# A nanobody against MG134 from Mycoplasma genitalium

The target, the uncharacterized protein MG134: MSFKKIAEMMRQAERETKKKTLAFEQQAFEYNYKNGAIKITILGDLTLKSINIDPVLIDASDKVILEEMIIEATNEAVSDVKTKYDNLVEKTMPKVPGLF

The starting nanobody: EVKLVESGGGLVQPGGSLRLSCAASGSLSSFKIVGWYRQTPGKQRDLVADIIGKDIIYYGDSVKGRFTISRDNTKNTVYLQMNSLKPEDTAVYYCYGRITRENQYWGQGTQVTVSS

Predicted structure:
Amino acid sequence: MSFKKIAEMMRQAERETKKKTLAFEQQAFEYNYKNGAIKITILGDLTLKSINIDPVLIDASDKVILEEMIIEATNEAVSDVKTKYDNLVEKTMPKVPGLF
Amino acid sequence: EVKLVESGGGLVQPGGSLRLSCAASGSLSSFKIVGWYRQTPGKQRDLVADIIGKDIIYYGDSVKGRFTISRDNTKNTVYLQMNSLKPEDTAVYYCYGRITRENQYWGQGTQVTVSS
């Protein structure tokens, strides 16, 4: 078993991982907060594509609570996407990046 | 400092009704969110119903059309009218109140059991 063959297999694994992570980054995910009171569409690269707010919340006099709900909904979406991304990397590239 | 105390739980037959009450020791009008959650053993608390701001009401999907949340600010009390009860509604019901993200309050809970 040669070093060159092992090195080629490692480069091929890196290319496959990069292909999958780039595809994931373009994938859209939908998140519902409080049974759809706020709906967020976010890409795998954490770009927010849309926020849909139930119209009854817009007419509320409670600006601060709407702002807090938007923050909570957004953080839940970001956290979940980050977890899915980390799981994808771990599954396709089991070494910790930058340590090996 | 603010206390929430639930009452009105108990045993009821399927198809029956119960009314839960939650008394607040402080002014209920200071809460931006008041509501009810429920929990079965080993699971997280699930939203049953809440009132956001003055009049915005959200229900969990499984209780929509059967349960009604209301409040009386003069009595500092939040109510949950539960109709057409099912065995799957069996849980500990918690009153919830939020003034800010950092000022959230939970009651001790009241048991609701729906069984023959």

The site combines a helical surface, where target Leu57, Ile65 and Met69 lie near the acidic Glu68 and Glu72, with loops carrying Lys34, Asn35, Asp54 and Asp62. Every structure here is computed, and every verdict on binding comes from a prediction rather than a measurement. Numbering is sequential along each chain, not by an antibody scheme. Mutations are always in the binder, and each step is compared with the working design, the best so far.

1. In CDR2, binder Ile52 rests against target Met69, and the backbone of binder Tyr59 hydrogen-bonds to target Asn35. Is p.Ile52Asn/p.Tyr59Thr affinity-enhancing, affinity-reducing or neutral? It is predicted to reduce affinity, so the starting design stays. No reliable pose emerges. A polar amide probably suits methionine poorly, though either mutation could be responsible.

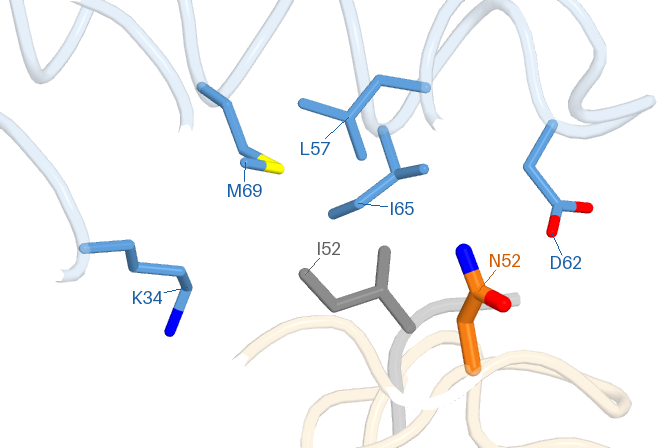
The p.Ile52Asn variant is laid onto the earlier pose near target Leu57, Ile65 and Met69, with the old side chain gray, the new one orange and target residues blue. In every panel, a dashed line is a polar contact in that particular model; some don't hold up in repeat predictions, and the text doesn't count them.

2. Binder Tyr58 in CDR2 touches target Ala37 and hydrogen-bonds to Asp54, while binder Arg101 in CDR3 lies against target Glu72. Is complex formation favoured or disfavoured by p.Tyr58Lys/p.Arg101Leu? Strongly favoured in the prediction, and both mutations enter the working design. Lys58 forms a salt bridge with target Asp54, and Leu101 spreads across target Glu68, Ile71 and Glu72. Binder Ile33 also reaches target Met69, although salt bridges to target Asp62 and Glu68 disappear. Better nonpolar packing may outweigh those losses, but neither mutation can take the credit alone.

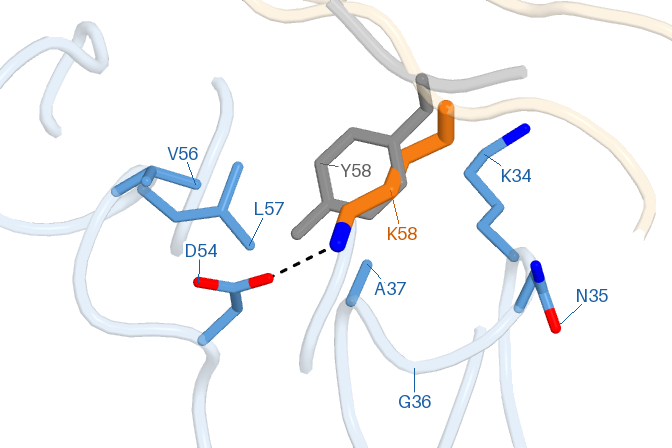
Here p.Tyr58Lys is shown with target Ala37 and Asp54.

3. Binder Asp50 in CDR2 pairs with target Lys34, and binder Lys58 with target Asp54. Would p.Asp50Glu/p.Lys58Gln be expected to raise or lower binding? Lower it sharply, most likely. The model cannot place this variant with confidence. Glutamate keeps the charge but lengthens the reach, and glutamine is neutral, so both salt bridges may suffer.

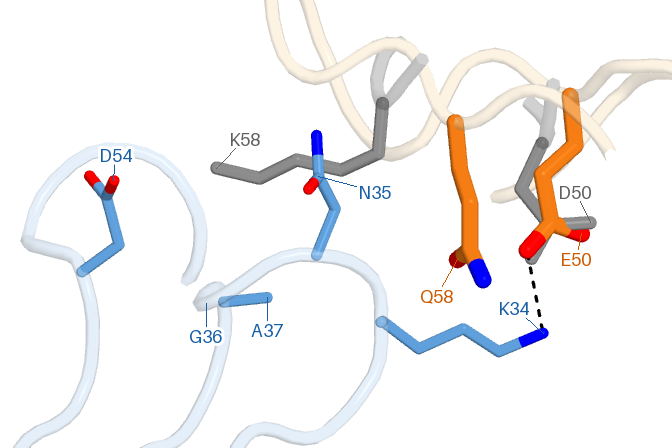
The mutations p.Asp50Glu/p.Lys58Gln appear beside target Lys34 and Asp54.

4. Binder Ile56 in CDR2 nestles against target Val56, Leu57, Ala60 and Ser61. What does p.Ile56Glu do to the bound state? The modelled bound state is greatly destabilised, with no dependable pose. This mutation acts alone, and the likely cost is pressing a carboxylate against a largely nonpolar patch.

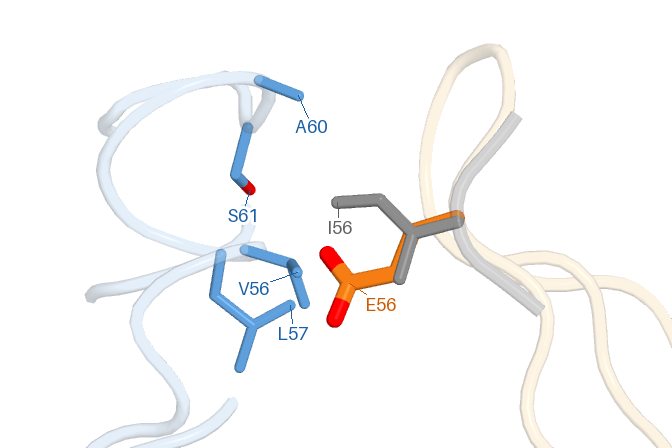
The p.Ile56Glu variant is laid onto the earlier pose by target Val56, Leu57, Ala60 and Ser61.

5. Besides that patch under binder Ile56, consider the salt bridges from binder Asp50 to target Lys34 and from binder Arg98, in CDR3, to target Glu72. How should we categorise p.Asp50Tyr/p.Ile56Gly/p.Arg98Leu? As strongly affinity-reducing, by prediction. No convincing complex forms, plausibly because charges and nonpolar bulk are removed together.

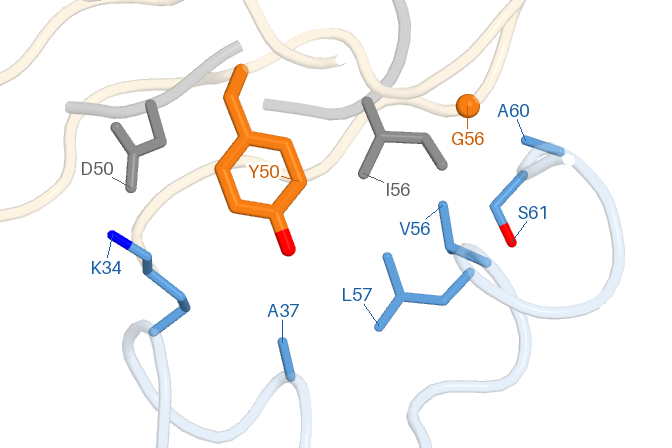
The pair p.Asp50Tyr/p.Ile56Gly is drawn with target Lys34, Val56 and Leu57.

6. Binder Ile56 covers target Val56 and Leu57, binder Lys58 pairs with target Asp54, and binder Leu101 lies along the Glu68 to Glu72 stretch of target helix. Does p.Ile56Phe/p.Lys58Tyr/p.Leu101Arg favour the complex? It is computed to disfavour it heavily. Phe56 keeps most of the isoleucine's contacts, but Tyr58 holds target Ala37 without Asp54, and Arg101 retains only target Glu68. The salt bridges lost in step 2 return, evidently without compensating. Thinner packing on the helix is one possible cause.

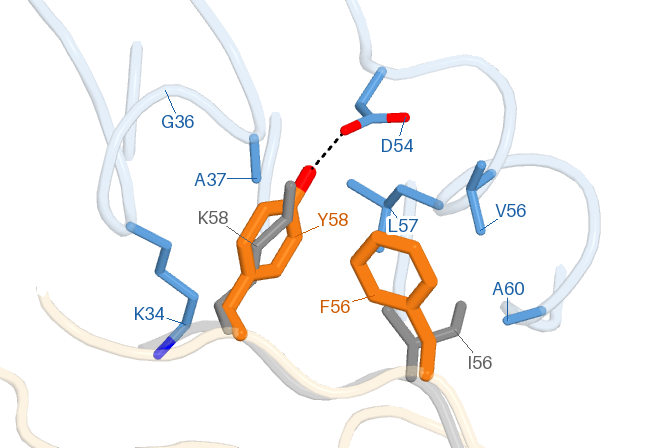
The pair p.Ile56Phe/p.Lys58Tyr is seen against target Ala37, Asp54, Val56 and Leu57.

7. Binder Tyr59 bonds through its backbone to target Asn35, binder Tyr96 in CDR3 grazes target Lys34, and binder Arg98 pairs with target Glu72. Should p.Tyr59Asn/p.Tyr96Ser/p.Arg98Pro raise or lower binding? A large fall is expected, and the pose becomes uncertain. Proline removes the charge and may distort CDR3, while losing the tyrosines could unsettle the nanobody itself.

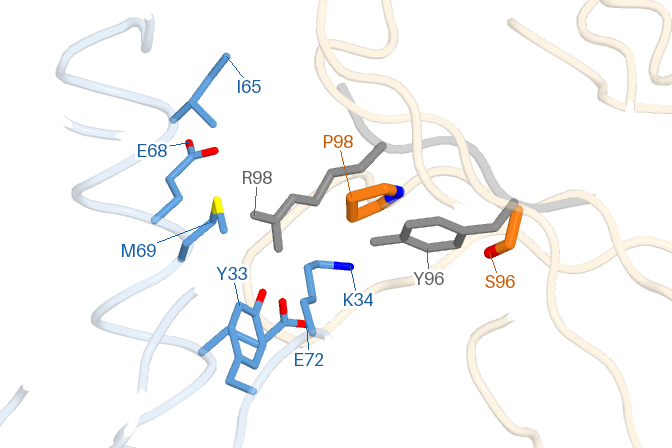
Laid onto the earlier pose, p.Tyr96Ser/p.Arg98Pro is shown near target Lys34, Glu68 and Glu72.

8. Binder Ile52 touches target Leu57 and Met69, its neighbour Gly53 skims target Ile65, and binder Leu101 lies on the helix at target Ile71. How does the bound state respond to p.Ile52Leu/p.Gly53Ser/p.Leu101Pro? It is predicted to be severely destabilised, and no trustworthy arrangement is found. Leucine branches differently from isoleucine and proline constrains the loop, so altered shape is a reasonable suspect.

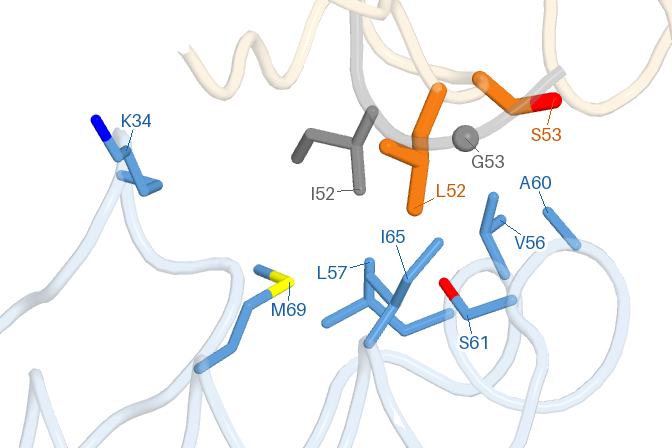
The pair p.Ile52Leu/p.Gly53Ser appears with target Leu57, Ile65 and Met69.

9. Binder Asp50 and Tyr59 hold the target loop at Lys34 and Asn35, and binder Leu101 meets target Glu68, Ile71 and Glu72. Does p.Asp50Asn/p.Tyr59Phe/p.Leu101Phe enhance or reduce affinity? Predicted affinity drops steeply, leaving no settled pose. These look like mild changes, but asparagine cannot form the salt bridge, and a ring may fit the helix less well than leucine.

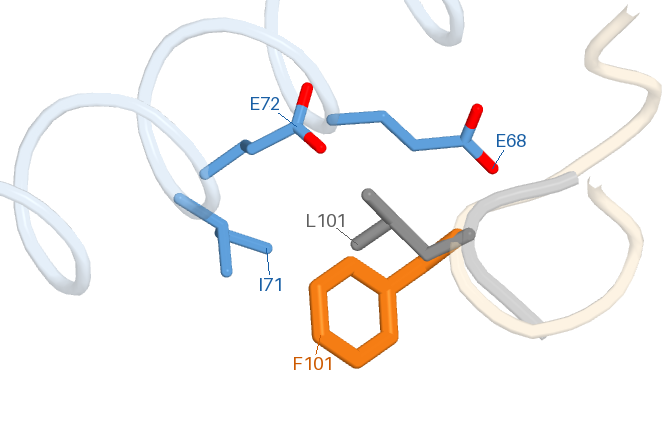
Laid onto the earlier pose, p.Leu101Phe is drawn with target Glu68, Ile71 and Glu72.

10. Binder Gly53 only brushes target Ile65. In CDR3, binder Arg98 pairs with target Glu72, which binder Gln104 scarcely reaches. Is the complex favoured by p.Gly53Arg/p.Arg98Phe/p.Gln104Lys? Yes, the prediction favours it, and all three are carried forward. Arg53 forms a salt bridge with target Asp62, hydrogen-bonds to the backbone of Leu57 and Asp62, and leans on Ile65. Phe98 also covers target Ile65, while Lys104 takes over the bridge to Glu72. Binder Lys32 regains target Asp62. The set appears to add packing while keeping the acids paired, though the individual shares are unknown.

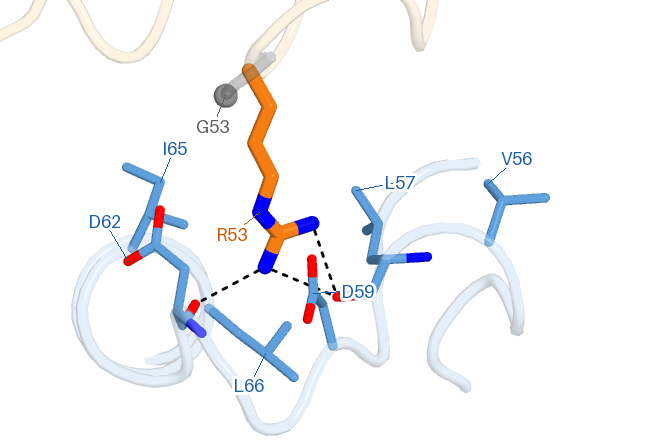
Here p.Gly53Arg is shown among target Leu57, Asp62 and Ile65.

11. Binder Tyr96 lightly touches target Lys34 and Glu72, binder Thr100 grazes target Glu68, and binder Leu101 covers target Glu68, Ile71 and Glu72. Will p.Tyr96Asp/p.Thr100Asn/p.Leu101Tyr raise or lower binding? Lower it considerably, the model suggests. Yet Asn100 settles against target Glu68, and Tyr101 hydrogen-bonds to target Asn75 and, through backbone, to Glu68. Asp96 has no steady partner. The contacts do not explain the loss, and a busier interface need not be a better one.

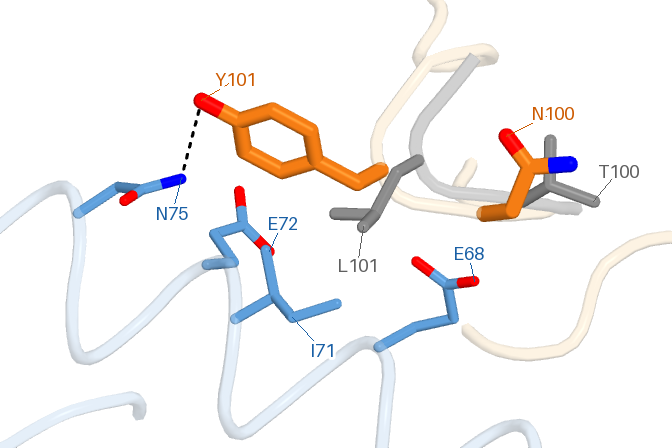
The pair p.Thr100Asn/p.Leu101Tyr is drawn with target Glu68, Ile71, Glu72 and Asn75.

12. Binder Ile33 in CDR1 sits on target Ile65 and Met69, and binder Asp50 pairs with target Lys34. What is the impact of p.Ile33Val/p.Asp50Ser on the bound state? The computed complex is much less stable, with no credible pose. Both side chains shrink, probably loosening the nonpolar fit as the salt bridge is lost.

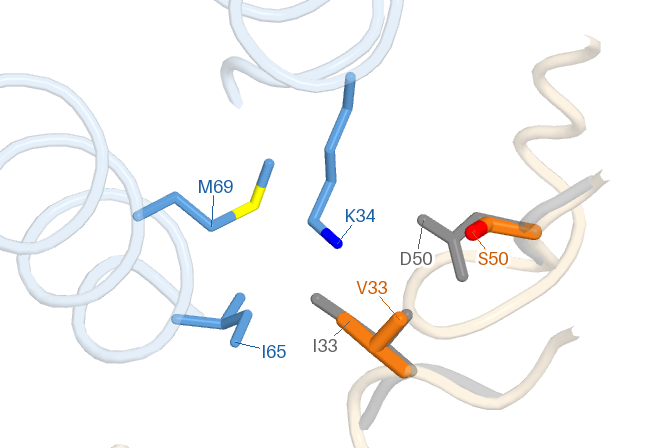
Laid onto the earlier pose, p.Ile33Val/p.Asp50Ser appears near target Lys34, Ile65 and Met69.

13. Binder Arg53 grips target Asp62 and nearby backbone, binder Phe98 covers target Ile65, and binder Leu101 meets target Ile71. Where does p.Arg53Ser/p.Phe98Leu/p.Leu101Phe fall: enhancing, reducing or neutral? It is predicted to reduce affinity greatly, and docking becomes unreliable. Serine lacks arginine's reach and charge, though the CDR3 changes may matter too.

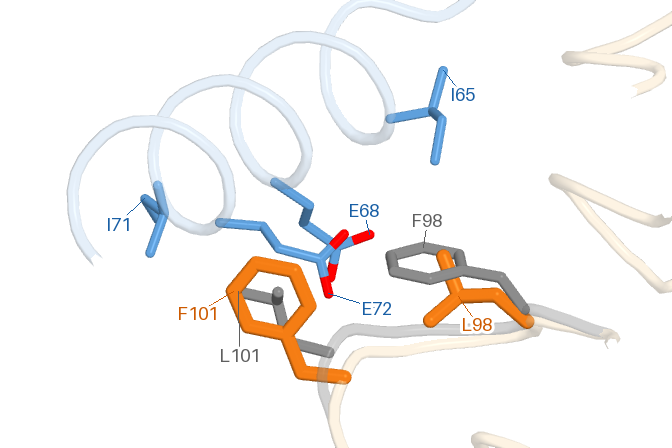
Laid onto the earlier pose, p.Phe98Leu/p.Leu101Phe is shown with target Ile65, Glu68, Ile71 and Glu72.

14. Binder Lys32 in CDR1 pairs with target Asp62 and touches Ile65, binder Ile56 covers target Val56 and Leu57, and binder Tyr96 skims target Lys34 and Glu72. Is complex formation helped or hindered by p.Lys32Gly/p.Ile56Ser/p.Tyr96Val? Greatly hindered, according to the model, which finds no firm pose. Smaller side chains presumably leave both the acid and the nonpolar patch uncovered.

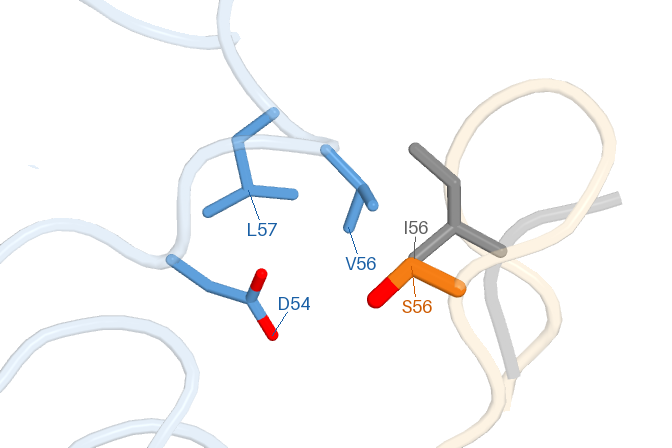
Here p.Ile56Ser is seen beside target Asp54, Val56 and Leu57.

15. Binder Lys32 bridges to target Asp62, and binder Ile52 lies against target Leu57 and Met69. Which way should p.Lys32Val/p.Ile52Glu move binding? Far downward, by prediction, with no clear placement on the target. The pair seems mismatched at both sites, taking charge away from an acid and putting it against nonpolar residues.

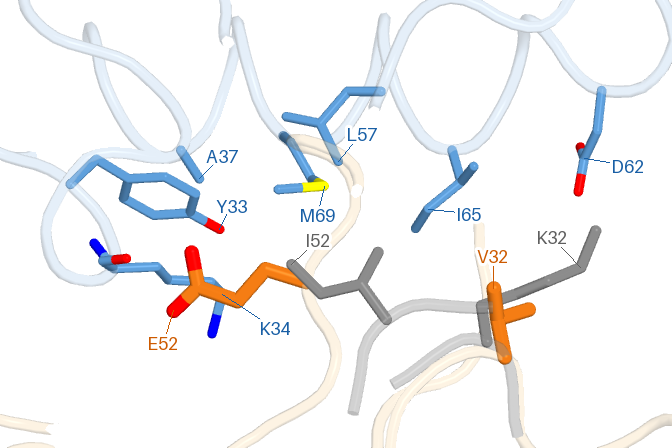
Laid onto the earlier pose, p.Lys32Val/p.Ile52Glu is drawn with target Leu57, Asp62, Ile65 and Met69.

16. Binder Lys58 touches target Ala37 and forms a salt bridge with Asp54. How would you characterise the bound state after p.Lys58Asn? It is strongly destabilised in the model, and the pose is no longer assured. Asparagine is probably too short to lie across target Ala37 and still engage Asp54.

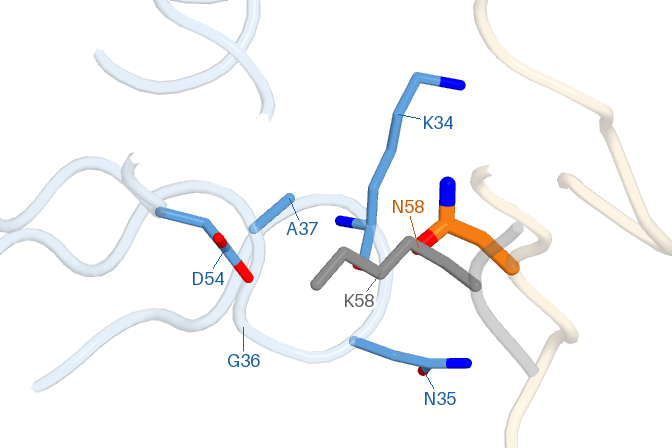
The mutation p.Lys58Asn appears by target Ala37 and Asp54.

17. Binder Phe98 rests on target Ile65. How does p.Phe98Glu affect affinity? It is predicted to reduce it. Glu98 lands close to target Glu68 and Glu72, and binder Ile33 loses target Met69. Repulsion between like charges, along with the missing ring, is the likely reason.

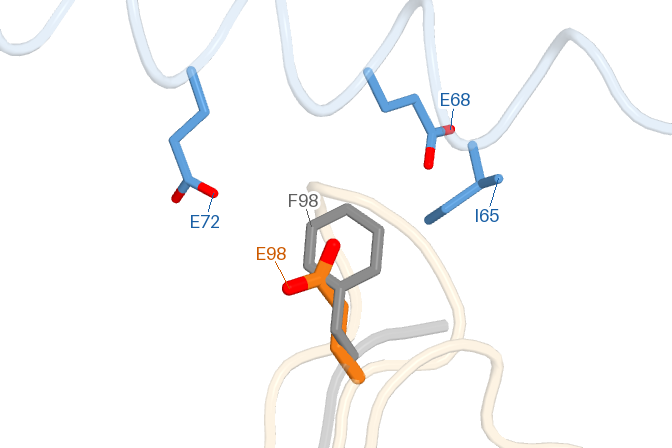
Here p.Phe98Glu is shown with target Ile65, Glu68 and Glu72.

18. Binder Ile33 meets target Ile65 and Met69, binder Arg53 holds target Asp62, and binder Tyr59 bonds through backbone to target Asn35. Does p.Ile33Leu/p.Arg53Lys/p.Tyr59Asp favour or disfavour the complex? The prediction disfavours it strongly and yields no secure pose. Lysine keeps the charge but may not reproduce arginine's hydrogen bonds, although the other mutations could equally be responsible.

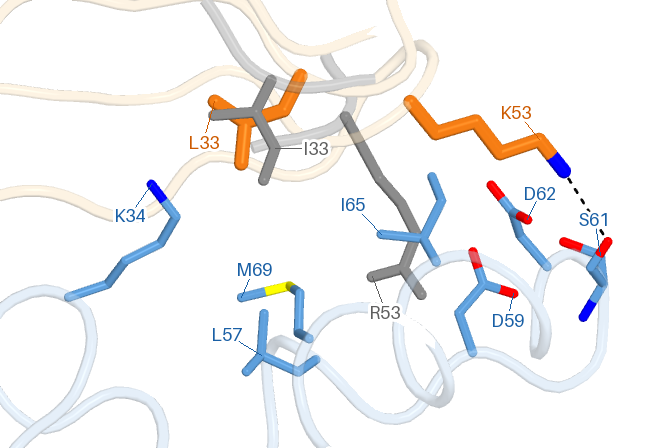
The pair p.Ile33Leu/p.Arg53Lys is drawn with target Leu57, Asp62, Ile65 and Met69.

19. Binder Lys58 still lies on target Ala37 and pairs with Asp54. Would p.Lys58Tyr be expected to raise or lower binding? Raise it, most likely, and it joins the working design. Tyr58 covers target Gly36, Ala37 and Asp54, and hydrogen-bonds to Asp54. The ring's broader contact apparently outweighs the salt bridge here. This hints that Leu101 drove the gain in step 2 and that tyrosine was not the main trouble in step 6, though the surrounding residues have since changed.

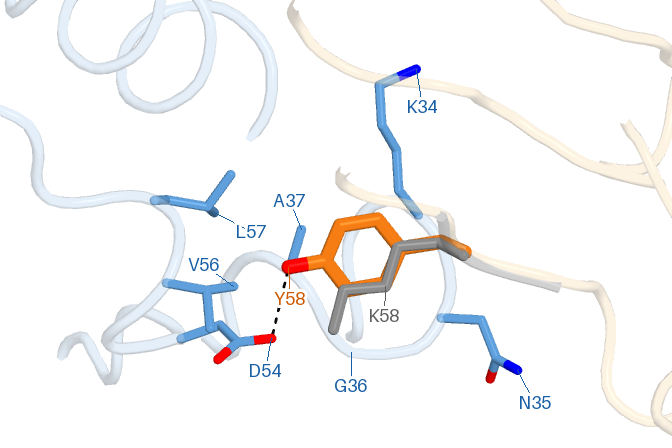
The mutation p.Lys58Tyr is seen with target Gly36, Ala37 and Asp54.

The best design overall comes from step 19 and carries p.Gly53Arg/p.Arg98Phe/p.Arg101Leu/p.Gln104Lys, with the original Tyr58 restored. It is predicted to bind far better than the start, through a confidently modelled interface.

Its sequence: EVKLVESGGGLVQPGGSLRLSCAASGSLSSFKIVGWYRQTPGKQRDLVADIIRKDIIYYGDSVKGRFTISRDNTKNTVYLQMNSLKPEDTAVYYCYGFITLENKYWGQGTQVTVSS

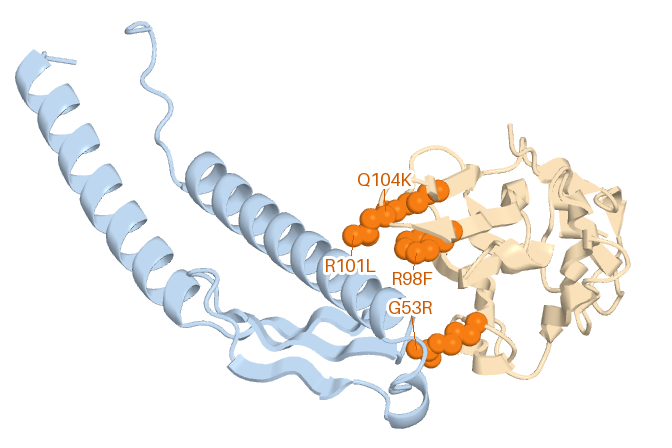
The whole final complex shows the target in pale blue, the binder in pale orange and the side chains that differ from the start as orange spheres.

So what does this target want? The predictions favour a nonpolar centre, with binder Ile33, Ile52, Ile56 and Phe98 covering target Val56, Leu57, Ile65 and Met69, and binder Leu101 reaching target Ile71. Around it they favour complementary charges: binder Lys32 and Arg53 at target Asp62, binder Lys104 at target Glu72, and binder Asp50 at target Lys34. Binder position 58 does best with a long side chain that spans target Ala37 and bonds to Asp54, tyrosine ahead of lysine. Binder Tyr59 and the framework residues Tyr37, Leu47 and Asp61 complete the hold on target Lys34 and Asn35.

The clearest things to avoid, each tested alone, are an acid at binder position 56 or 98 and a short amide at 58. Every variant that replaces binder Asp50, Ile52, Tyr59 or Leu101 also fares worse in the predictions, but always alongside other mutations, so the case for keeping each of those is less certain.